Scientist: The target is a glutaredoxin-like protein from Desulfobulbales, possibly just one domain of it. The site combines helices with neighboring loops, and the binder is an antibody Fv.

The target sequence is: MSQVEKDISQQRQQPEIHLLTLSTCFFCSTLKRQLKEAGFQYSYTDLDLLPESERDKQIEELREFNPEESFPVIIIDNVAIVGYQEERIKKELGLS

The starting design is: VH: EVQLVESGGGLVQPGGSLRLSCAASGFTFRLSEMTWVRQAPGKGLEWVSVIANPSNTYYADSVKGRFTISRHNSKNTLFLQMNSLRAEDTAVYYCARLGYRTGFDVWGQGTTVTVSS VL: DIQMTQSPSSLSASVGDRVTITCRASQSISDYLNWYQQKPGKAPKLLIFAASSLQTGAPSRFSGSGSGTDFTLTISSLQPEDFATYYCQQIYSGPPWTFGQGTKLEIK

Predicted structure:
Amino acid sequence: MSQVEKDISQQRQQPEIHLLTLSTCFFCSTLKRQLKEAGFQYSYTDLDLLPESERDKQIEELREFNPEESFPVIIIDNVAIVGYQEERIKKELGLS
Amino acid sequence: EVQLVESGGGLVQPGGSLRLSCAASGFTFRLSEMTWVRQAPGKGLEWVSVIANPSNTYYADSVKGRFTISRHNSKNTLFLQMNSLRAEDTAVYYCARLGYRTGFDVWGQGTTVTVSS
Amino acid sequence: DIQMTQSPSSLSASVGDRVTITCRASQSISDYLNWYQQKPGKAPKLLIFAASSLQTGAPSRFSGSGSGTDFTLTISSLQPEDFATYYCQQIYSGPPWTFGQGTKLEIK
Repeated sequence: MSQVEKDISQQRQQPEIHLLTLSTCFFCSTLKRQLKEAGFQYSYTDLDLLPESERDKQIEELREFNPEESFPVIIIDNVAIVGYQEERIKKELGLS
Repeated sequence: EVQLVESGGGLVQPGGSLRLSCAASGFTFRLSEMTWVRQAPGKGLEWVSVIANPSNTYYADSVKGRFTISRHNSKNTLFLQMNSLRAEDTAVYYCARLGYRTGFDVWGQGTTVTVSS
Repeated sequence: DIQMTQSPSSLSASVGDRVTITCRASQSISDYLNWYQQKPGKAPKLLIFAASSLQTGAPSRFSGSGSGTDFTLTISSLQPEDFATYYCQQIYSGPPWTFGQGTKLEIK
């Protein structure tokens, strides 16, 4: 990558990406892997590894837009996508 | 004890329909990804469909538009609705759990579907 | 789609033999490769995941190796109960998840 390309990439701010996941969820693992391979930085919370009261609180806070408890949930800046919606995720990341 | 038990197989004519069920026990079903795999007589294994937790669904090209995977989480039951059946759909159908990074780590015993005129 | 090719298609061996079965992917799948054992009339059973990790309850005589496109299942000392068909499977990324065509192992 040339210095000019690096400068342009740095000026185009990387989106803020956070995942709400389960440690036992295959598609959650797949999404984490795909984001890493595409060069995106992200943070995540494996809800099933949280203490029970904290997990239940976070699931309750999600209930309004995730009533079926679908995972993964990917939050890109301020847009939440529920479930492994590959085409929609690519659109929000500017890959399509 | 983790267990999967299929039912609903049988003999059906081409163009017909059949609904398979898979009863799950011993794990938190509503949080698991579930899959169907089939095996035609004397042949290898073919992935058919997967339902992610709880509503995202994917299908092999050979069944897309004809088969529908679904689940009833409160009853711990996975389903496969098979429509417009063809002779090449003749197989033993297995349900399986998709384990984190391990693939299909729990399998049922299978149920046999025979499509014949 | 990622095609998985197993070799050999069938194999005869004696109790105590070292047996090797290979699997080749049409593109790199890193280490996302599983091995299953299927005995006649029974469902498949997971033996090896992540190319080389032995599934809980599988005998220690089974081992897996490989990464990328070329993978090997080895049985260090064949036992009578190892008569079965063995399948490799890729789970690289999302579906479709494809199996090899199988290797039938017969005990002489």

How do they meet?

Colleague: All structures and outcomes here are computed, and no experiment supports them. Numbering runs sequentially along each chain, with H: marking the heavy chain, L: the light chain, and no prefix the target. Residues from both chains surround the target's Phe26 and Phe27, while H:Arg30 forms a salt bridge with Glu69.

Scientist: The first round is H:Y58W, in CDR-H2. The tyrosine lies against Phe27 and hydrogen-bonds to the Tyr84 backbone. What happens?

Colleague: Predicted affinity stays about level, so the starting design remains the current lead. Tryptophan touches Phe27 and Tyr84, and H:Asn56 takes over the backbone bond, which may even out the exchange.

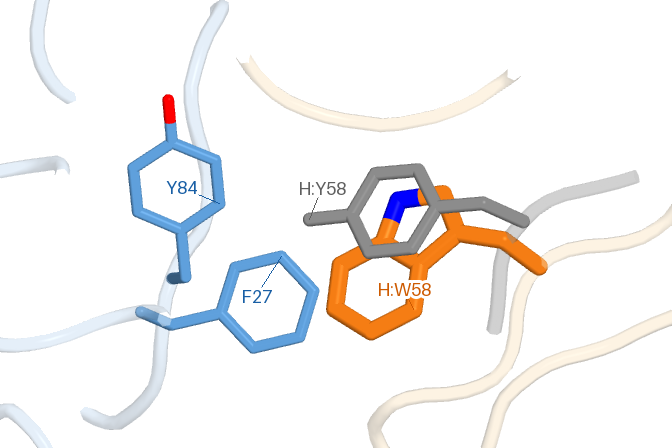
H:Y58W beside Phe27 and Tyr84, with the old side chain gray, the new one orange and target residues blue. Each close-up shows one of several predicted models, with close polar atoms joined by dashes; the text follows the consensus of the predictions, so the two can differ.

Scientist: In CDR-H3, H:Tyr100 contacts Ser23, Thr24 and Ser29. What about H:Y100Q?

Colleague: The calculation has no real preference, and tyrosine stays. Glutamine reaches Thr24, Cys25 and Ser29, so this mostly polar patch apparently does not require a ring.

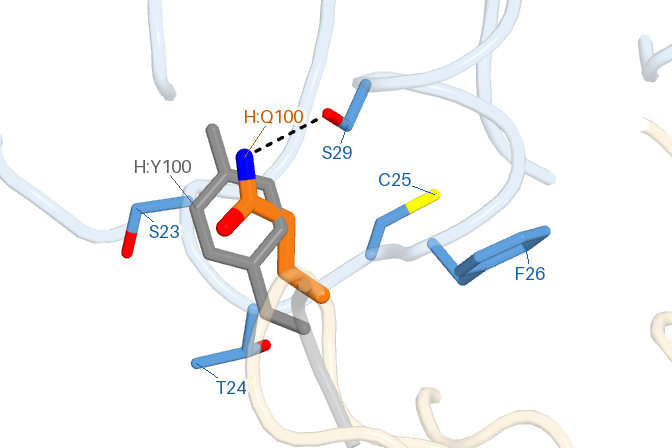
H:Y100Q with the target's Ser23 through Phe26, and Ser29.

Scientist: H:Glu33, in CDR-H1, touches Cys25, Phe26 and Phe27 and hydrogen-bonds to the backbone of both phenylalanines. How does H:E33S fare?

Colleague: It is expected to leave affinity much the same, and is not kept. Serine makes no lasting contact, and the pose shifts. Some contacts elsewhere disappear, but H:Leu31 reaches Ile59 and H:Asn53 bonds to the backbone of Glu69 and Phe71, perhaps compensating.

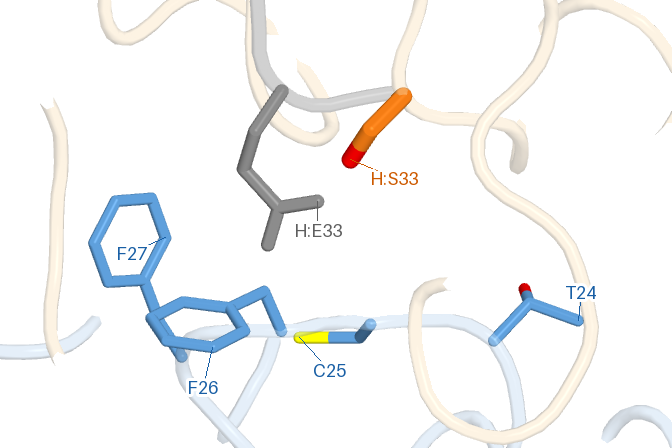
H:E33S near Thr24, Cys25, Phe26 and Phe27.

Scientist: And L:W97V? That CDR-L3 tryptophan rests against both Phe26 and Phe27.

Colleague: The prediction hardly moves, and the current lead stands. Valine loses touch with the target, and L:Tyr32 loses its hydrogen bond to Arg33, while H:Asn56 gains one to the Tyr84 backbone. The contacts do not readily explain this tolerance.

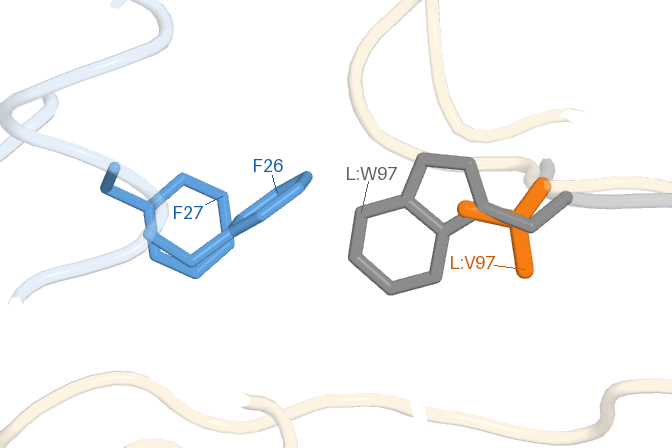
L:W97V beside Phe26 and Phe27.

Scientist: H:Arg101, in CDR-H3, only grazes Phe26 and Ser29. What does H:R101K do?

Colleague: It is neutral in the calculation, so arginine remains. Lysine keeps the positive charge but has no stable contact, and there was probably little to lose.

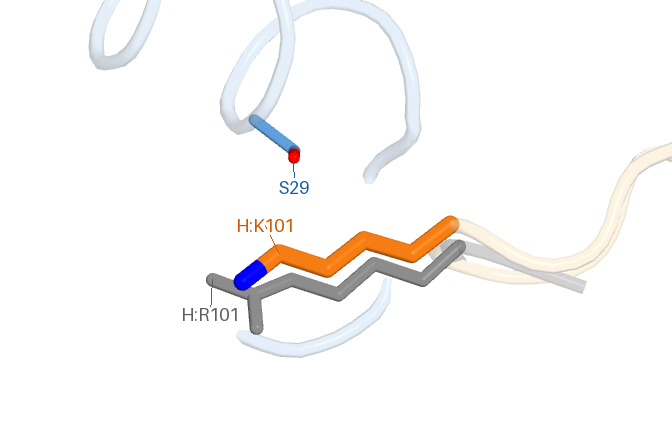
H:R101K near Ser29.

Scientist: In the same loop, H:Leu98 sits against Phe26. What about H:L98I?

Colleague: Expected affinity is essentially unchanged, and leucine stays. Isoleucine also meets Phe26, presumably offering a similar nonpolar surface.

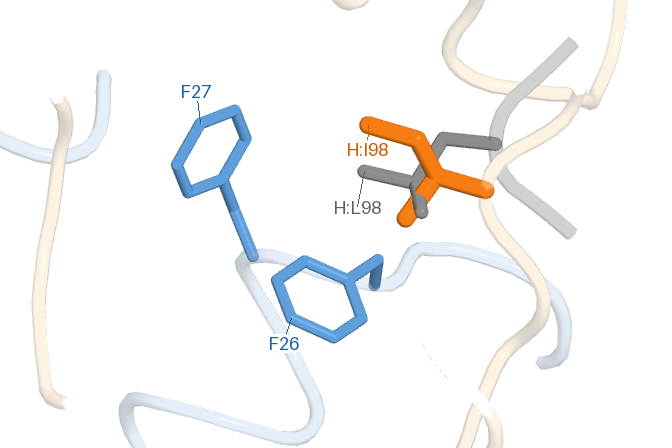
H:L98I beside Phe26 and Phe27.

Scientist: And if H:L98R puts a charged residue in place of that leucine next to Phe26?

Colleague: The calculation rates it about equal, so it is not adopted. Arginine still contacts Phe26, possibly through its long hydrocarbon stem. The pose shifts: H:Glu33 and H:Val50 slip off Phe27 and H:Tyr100 off Thr24, while H:Leu31 gains the target's Arg55 and Ile59, and L:Pro95 gains Phe26.

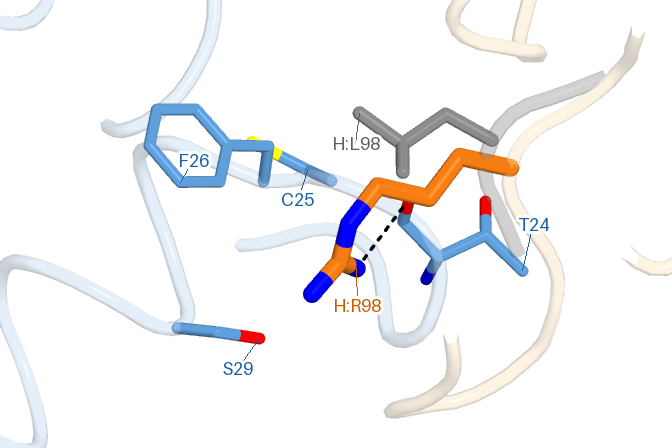
H:L98R near Thr24, Cys25, Phe26 and Ser29, with the old binder laid onto the new pose.

Scientist: H:E33I returns to the glutamate that bonds to the Phe26 and Phe27 backbone. What is the result?

Colleague: It is expected to reduce affinity sharply and is dropped. No reliable binding arrangement emerges, so any explanation is tentative. Small, polar serine is tolerated here, whereas isoleucine may crowd backbone groups to which it cannot hydrogen-bond.

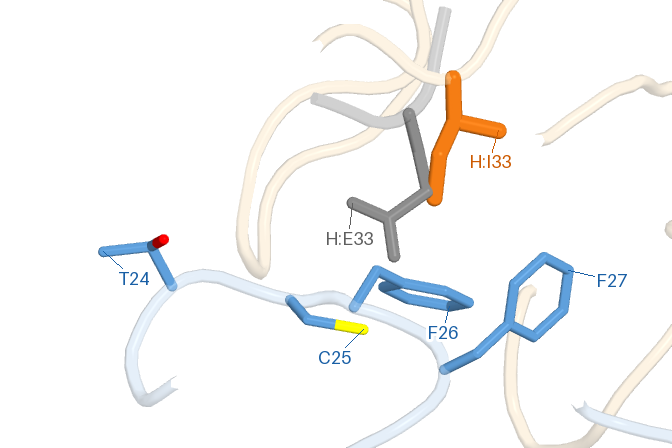
H:E33I with Thr24, Cys25, Phe26 and Phe27.

Scientist: H:Ser55, in CDR-H2, just brushes Glu68 and Ser70. How does H:S55R do?

Colleague: It is favored by the calculation and becomes the current lead. Arginine lies against Gln85. Gaining that contact may help, though this does not show that the charge matters.

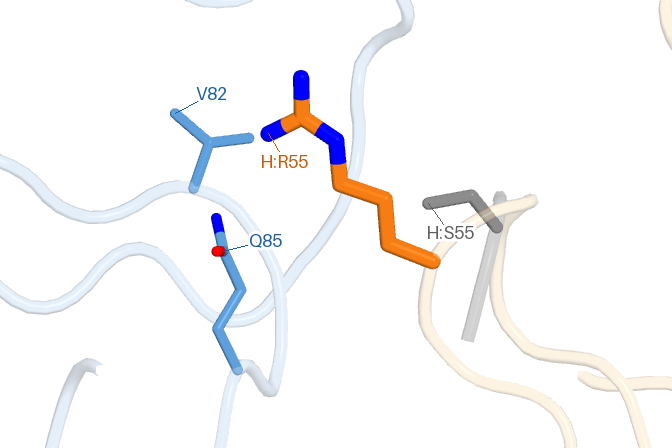
H:S55R near Val82 and Gln85, with the old binder laid onto the new pose.

Scientist: In this current lead, H:Asn56 touches Phe27 and Tyr84. What comes of H:N56T?

Colleague: This mutation is expected to enhance affinity and is carried forward with H:S55R. Threonine keeps both contacts and hydrogen-bonds to the Tyr84 backbone, while the L:Tyr92 backbone gains a bond to Arg33. A methyl group and a hydroxyl plausibly suit a spot where rings adjoin exposed backbone. Asparagine bonds to Tyr84 in earlier rounds without a net gain, so that bond may not be the whole reason.

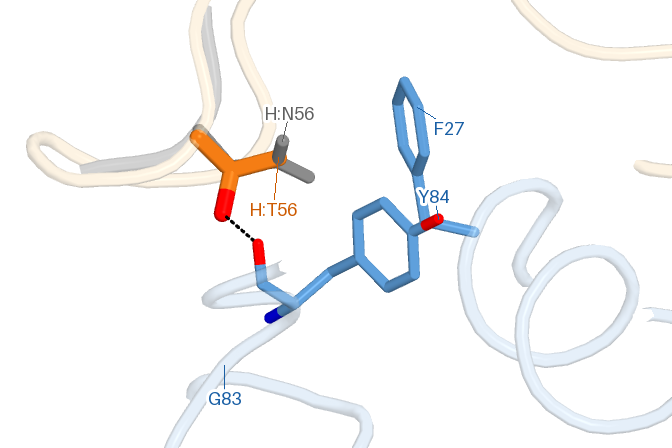
H:N56T with Phe27, Gly83 and Tyr84.

Scientist: L:Tyr92, in CDR-L3, now reaches Arg33 through its backbone. What does L:Y92H change?

Colleague: Very little in predicted affinity, and tyrosine is retained. Histidine makes the same bond, as one might expect when the side chain takes no part in it.

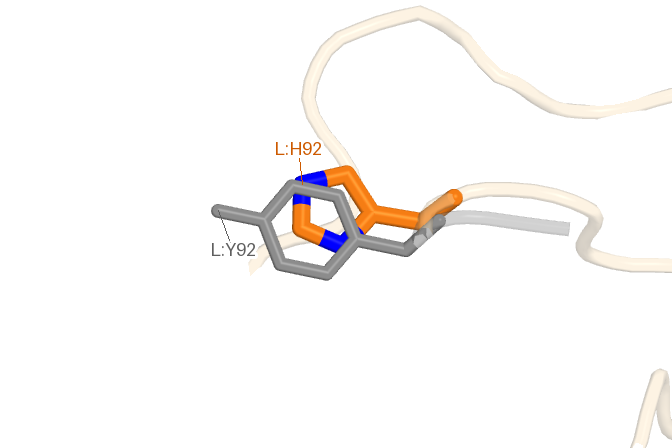
L:Y92H, with no target residue close enough to be drawn.

Scientist: What about L:Y92F, removing the hydroxyl from that same Arg33 partner?

Colleague: Again the calculation is indifferent, and the current lead holds. Phenylalanine has no persistent target contact, suggesting that even the backbone bond contributes little.

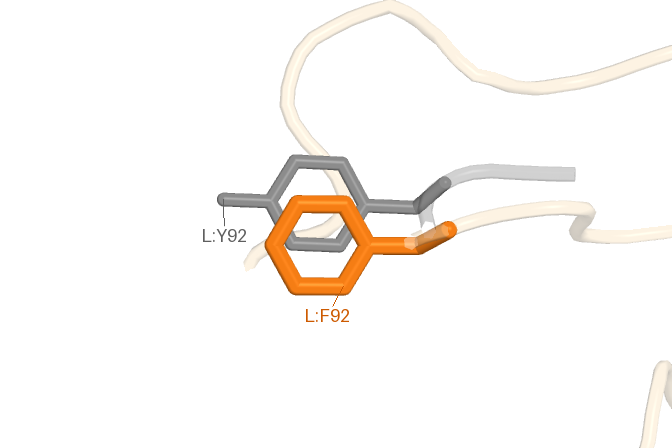
L:Y92F, with no target residue within drawing range.

Scientist: Further along the loop, L:Pro95 lies against Phe27. How is L:P95K judged?

Colleague: It is disfavored by the calculation and set aside. Lysine gives up Phe27 and only skims Glu86. A passing approach to an opposite charge probably cannot replace proline's compact nonpolar surface, and the loop may also lose rigidity.

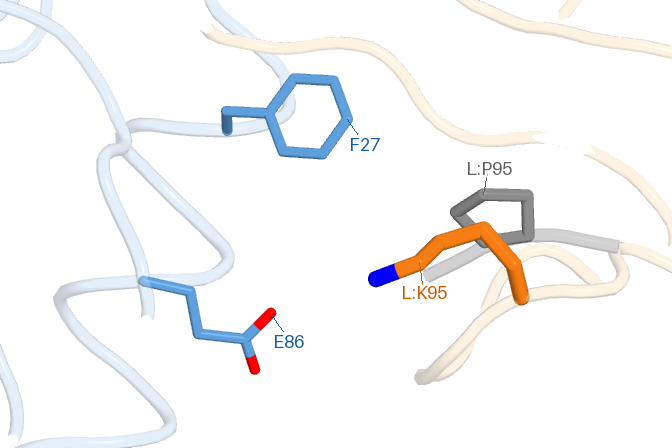
L:P95K with Phe27 and Glu86.

Scientist: H:Val50, in CDR-H2, also touches Phe27. What happens with H:V50A?

Colleague: The mutation is strongly disfavored by the calculation, so valine stays. Alanine falls short of the target, and H:Thr56 loses both Phe27 and its Tyr84 bond. New contacts from H:Pro54 to Glu68, H:Tyr58 to Tyr84 and L:Tyr32 to Arg33 do not make up for it. Valine's bulk may support the wider pocket, since earlier pose shifts lose its direct Phe27 contact without a penalty.

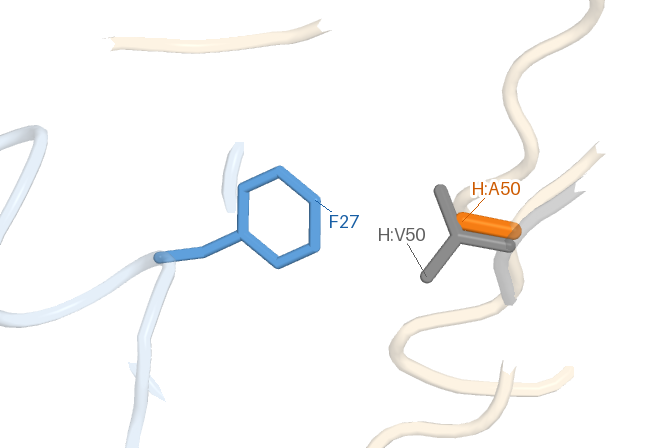
H:V50A beside Phe27.

Scientist: In CDR-H1, H:Leu31 contacts Leu22 and Phe71. What about H:L31W?

Colleague: It is expected to enhance affinity greatly and joins the current lead. Tryptophan keeps Leu22, exchanges Phe71 for the target's Arg55 and Ile59, and hydrogen-bonds to Glu69, although L:Tyr92 loses its Arg33 bond. The broad indole ring likely fills this partly nonpolar patch while its NH serves the nearby glutamate.

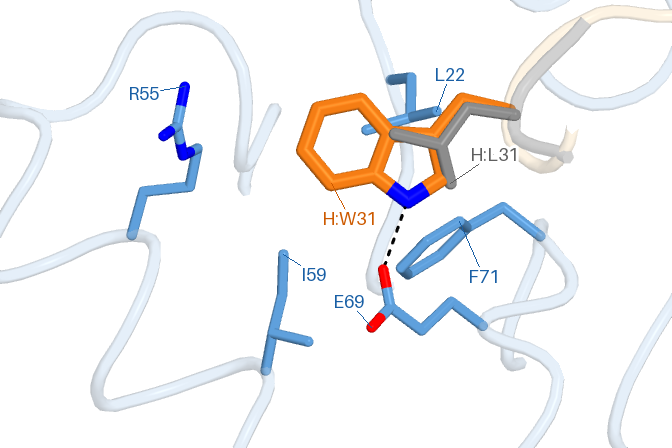
H:L31W among the target's Leu22, Arg55, Ile59, Glu69 and Phe71.

Scientist: H:Arg55 now touches and hydrogen-bonds to Gln85, but sits near the like charge of Arg88. How does H:R55M compare?

Colleague: The two come out about even in the calculation, and arginine is kept. Methionine maintains contact with Gln85. Losing the hydrogen bond may be offset by relief from repulsion, or neither may matter much.

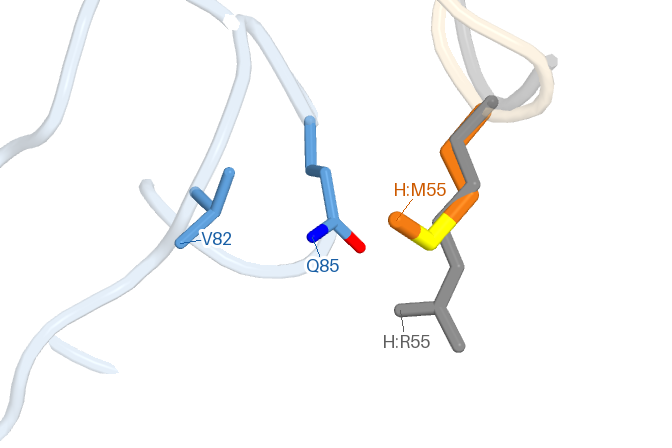
H:R55M near Val82 and Gln85.

Scientist: What does H:L98S do, replacing the leucine that lies against Phe26?

Colleague: It is expected to reduce affinity substantially and is discarded. Serine makes no sustained target contact. Leucine, isoleucine and arginine all reach Phe26, so the position seems to need enough side chain to meet that ring.

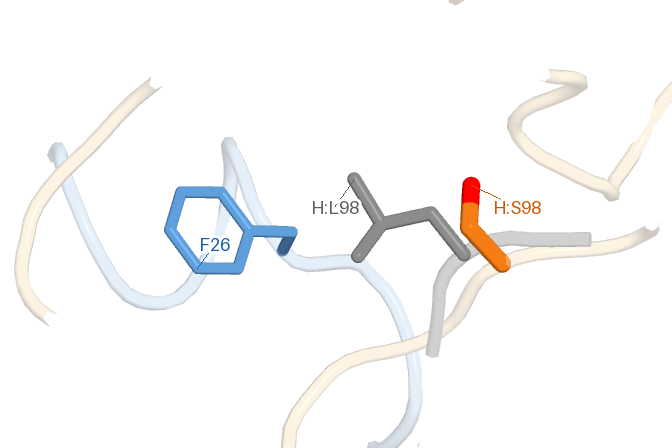
H:L98S beside Phe26.

Scientist: And H:R55S, restoring the original serine in place of the arginine between Gln85 and Arg88?

Colleague: Predicted affinity is about the same, and the current lead keeps arginine. Serine now touches Gln85 too, which it does not in the starting design. With H:Thr56 and H:Trp31 present, the loop may sit close enough that arginine's earlier advantage fades.

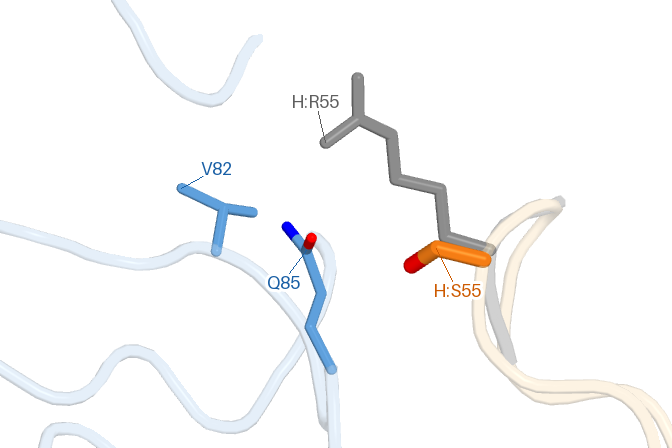
H:R55S near Val82 and Gln85.

Scientist: Which design is best overall?

Colleague: The one carrying H:L31W, H:S55R and H:N56T. It is strongly favored over the starting design, and its interface is predicted with confidence.

Its sequence is: VH: EVQLVESGGGLVQPGGSLRLSCAASGFTFRWSEMTWVRQAPGKGLEWVSVIANPRTTYYADSVKGRFTISRHNSKNTLFLQMNSLRAEDTAVYYCARLGYRTGFDVWGQGTTVTVSS VL: DIQMTQSPSSLSASVGDRVTITCRASQSISDYLNWYQQKPGKAPKLLIFAASSLQTGAPSRFSGSGSGTDFTLTISSLQPEDFATYYCQQIYSGPPWTFGQGTKLEIK

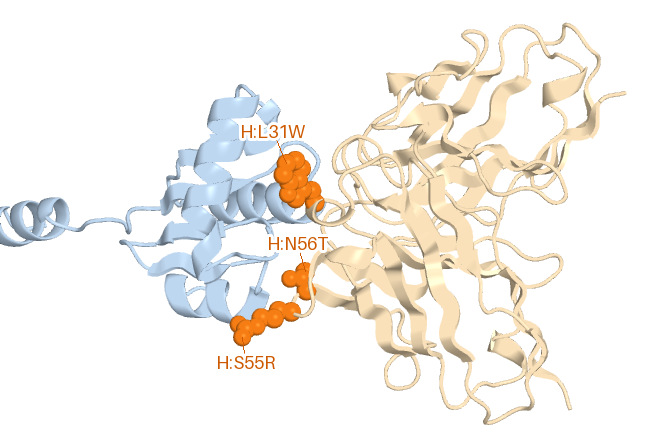
The final complex, with the target pale blue, the binder pale orange and the side chains that differ from the start as orange spheres.

Scientist: So what does this target want from a binder?

Colleague: The predictions favor enclosing Phe26 and Phe27. That means a side chain at H:98 large enough to reach Phe26, with valine at H:50 and proline at L:95 beside Phe27. They also favor tryptophan at H:31, spanning Leu22, Arg55 and Ile59 while bonding to Glu69, and threonine at H:56, combining ring contacts with a bond to the Tyr84 backbone. At H:33, glutamate bonds to the target's backbone, though serine is tolerated in a shifted pose.

There is latitude at H:55, H:58, H:100, H:101, L:92 and L:97, at least for the residues tried. What the predictions advise against is shrinking H:50 to alanine or H:98 to serine, placing nonpolar isoleucine at H:33, and trading the proline at L:95 for lysine.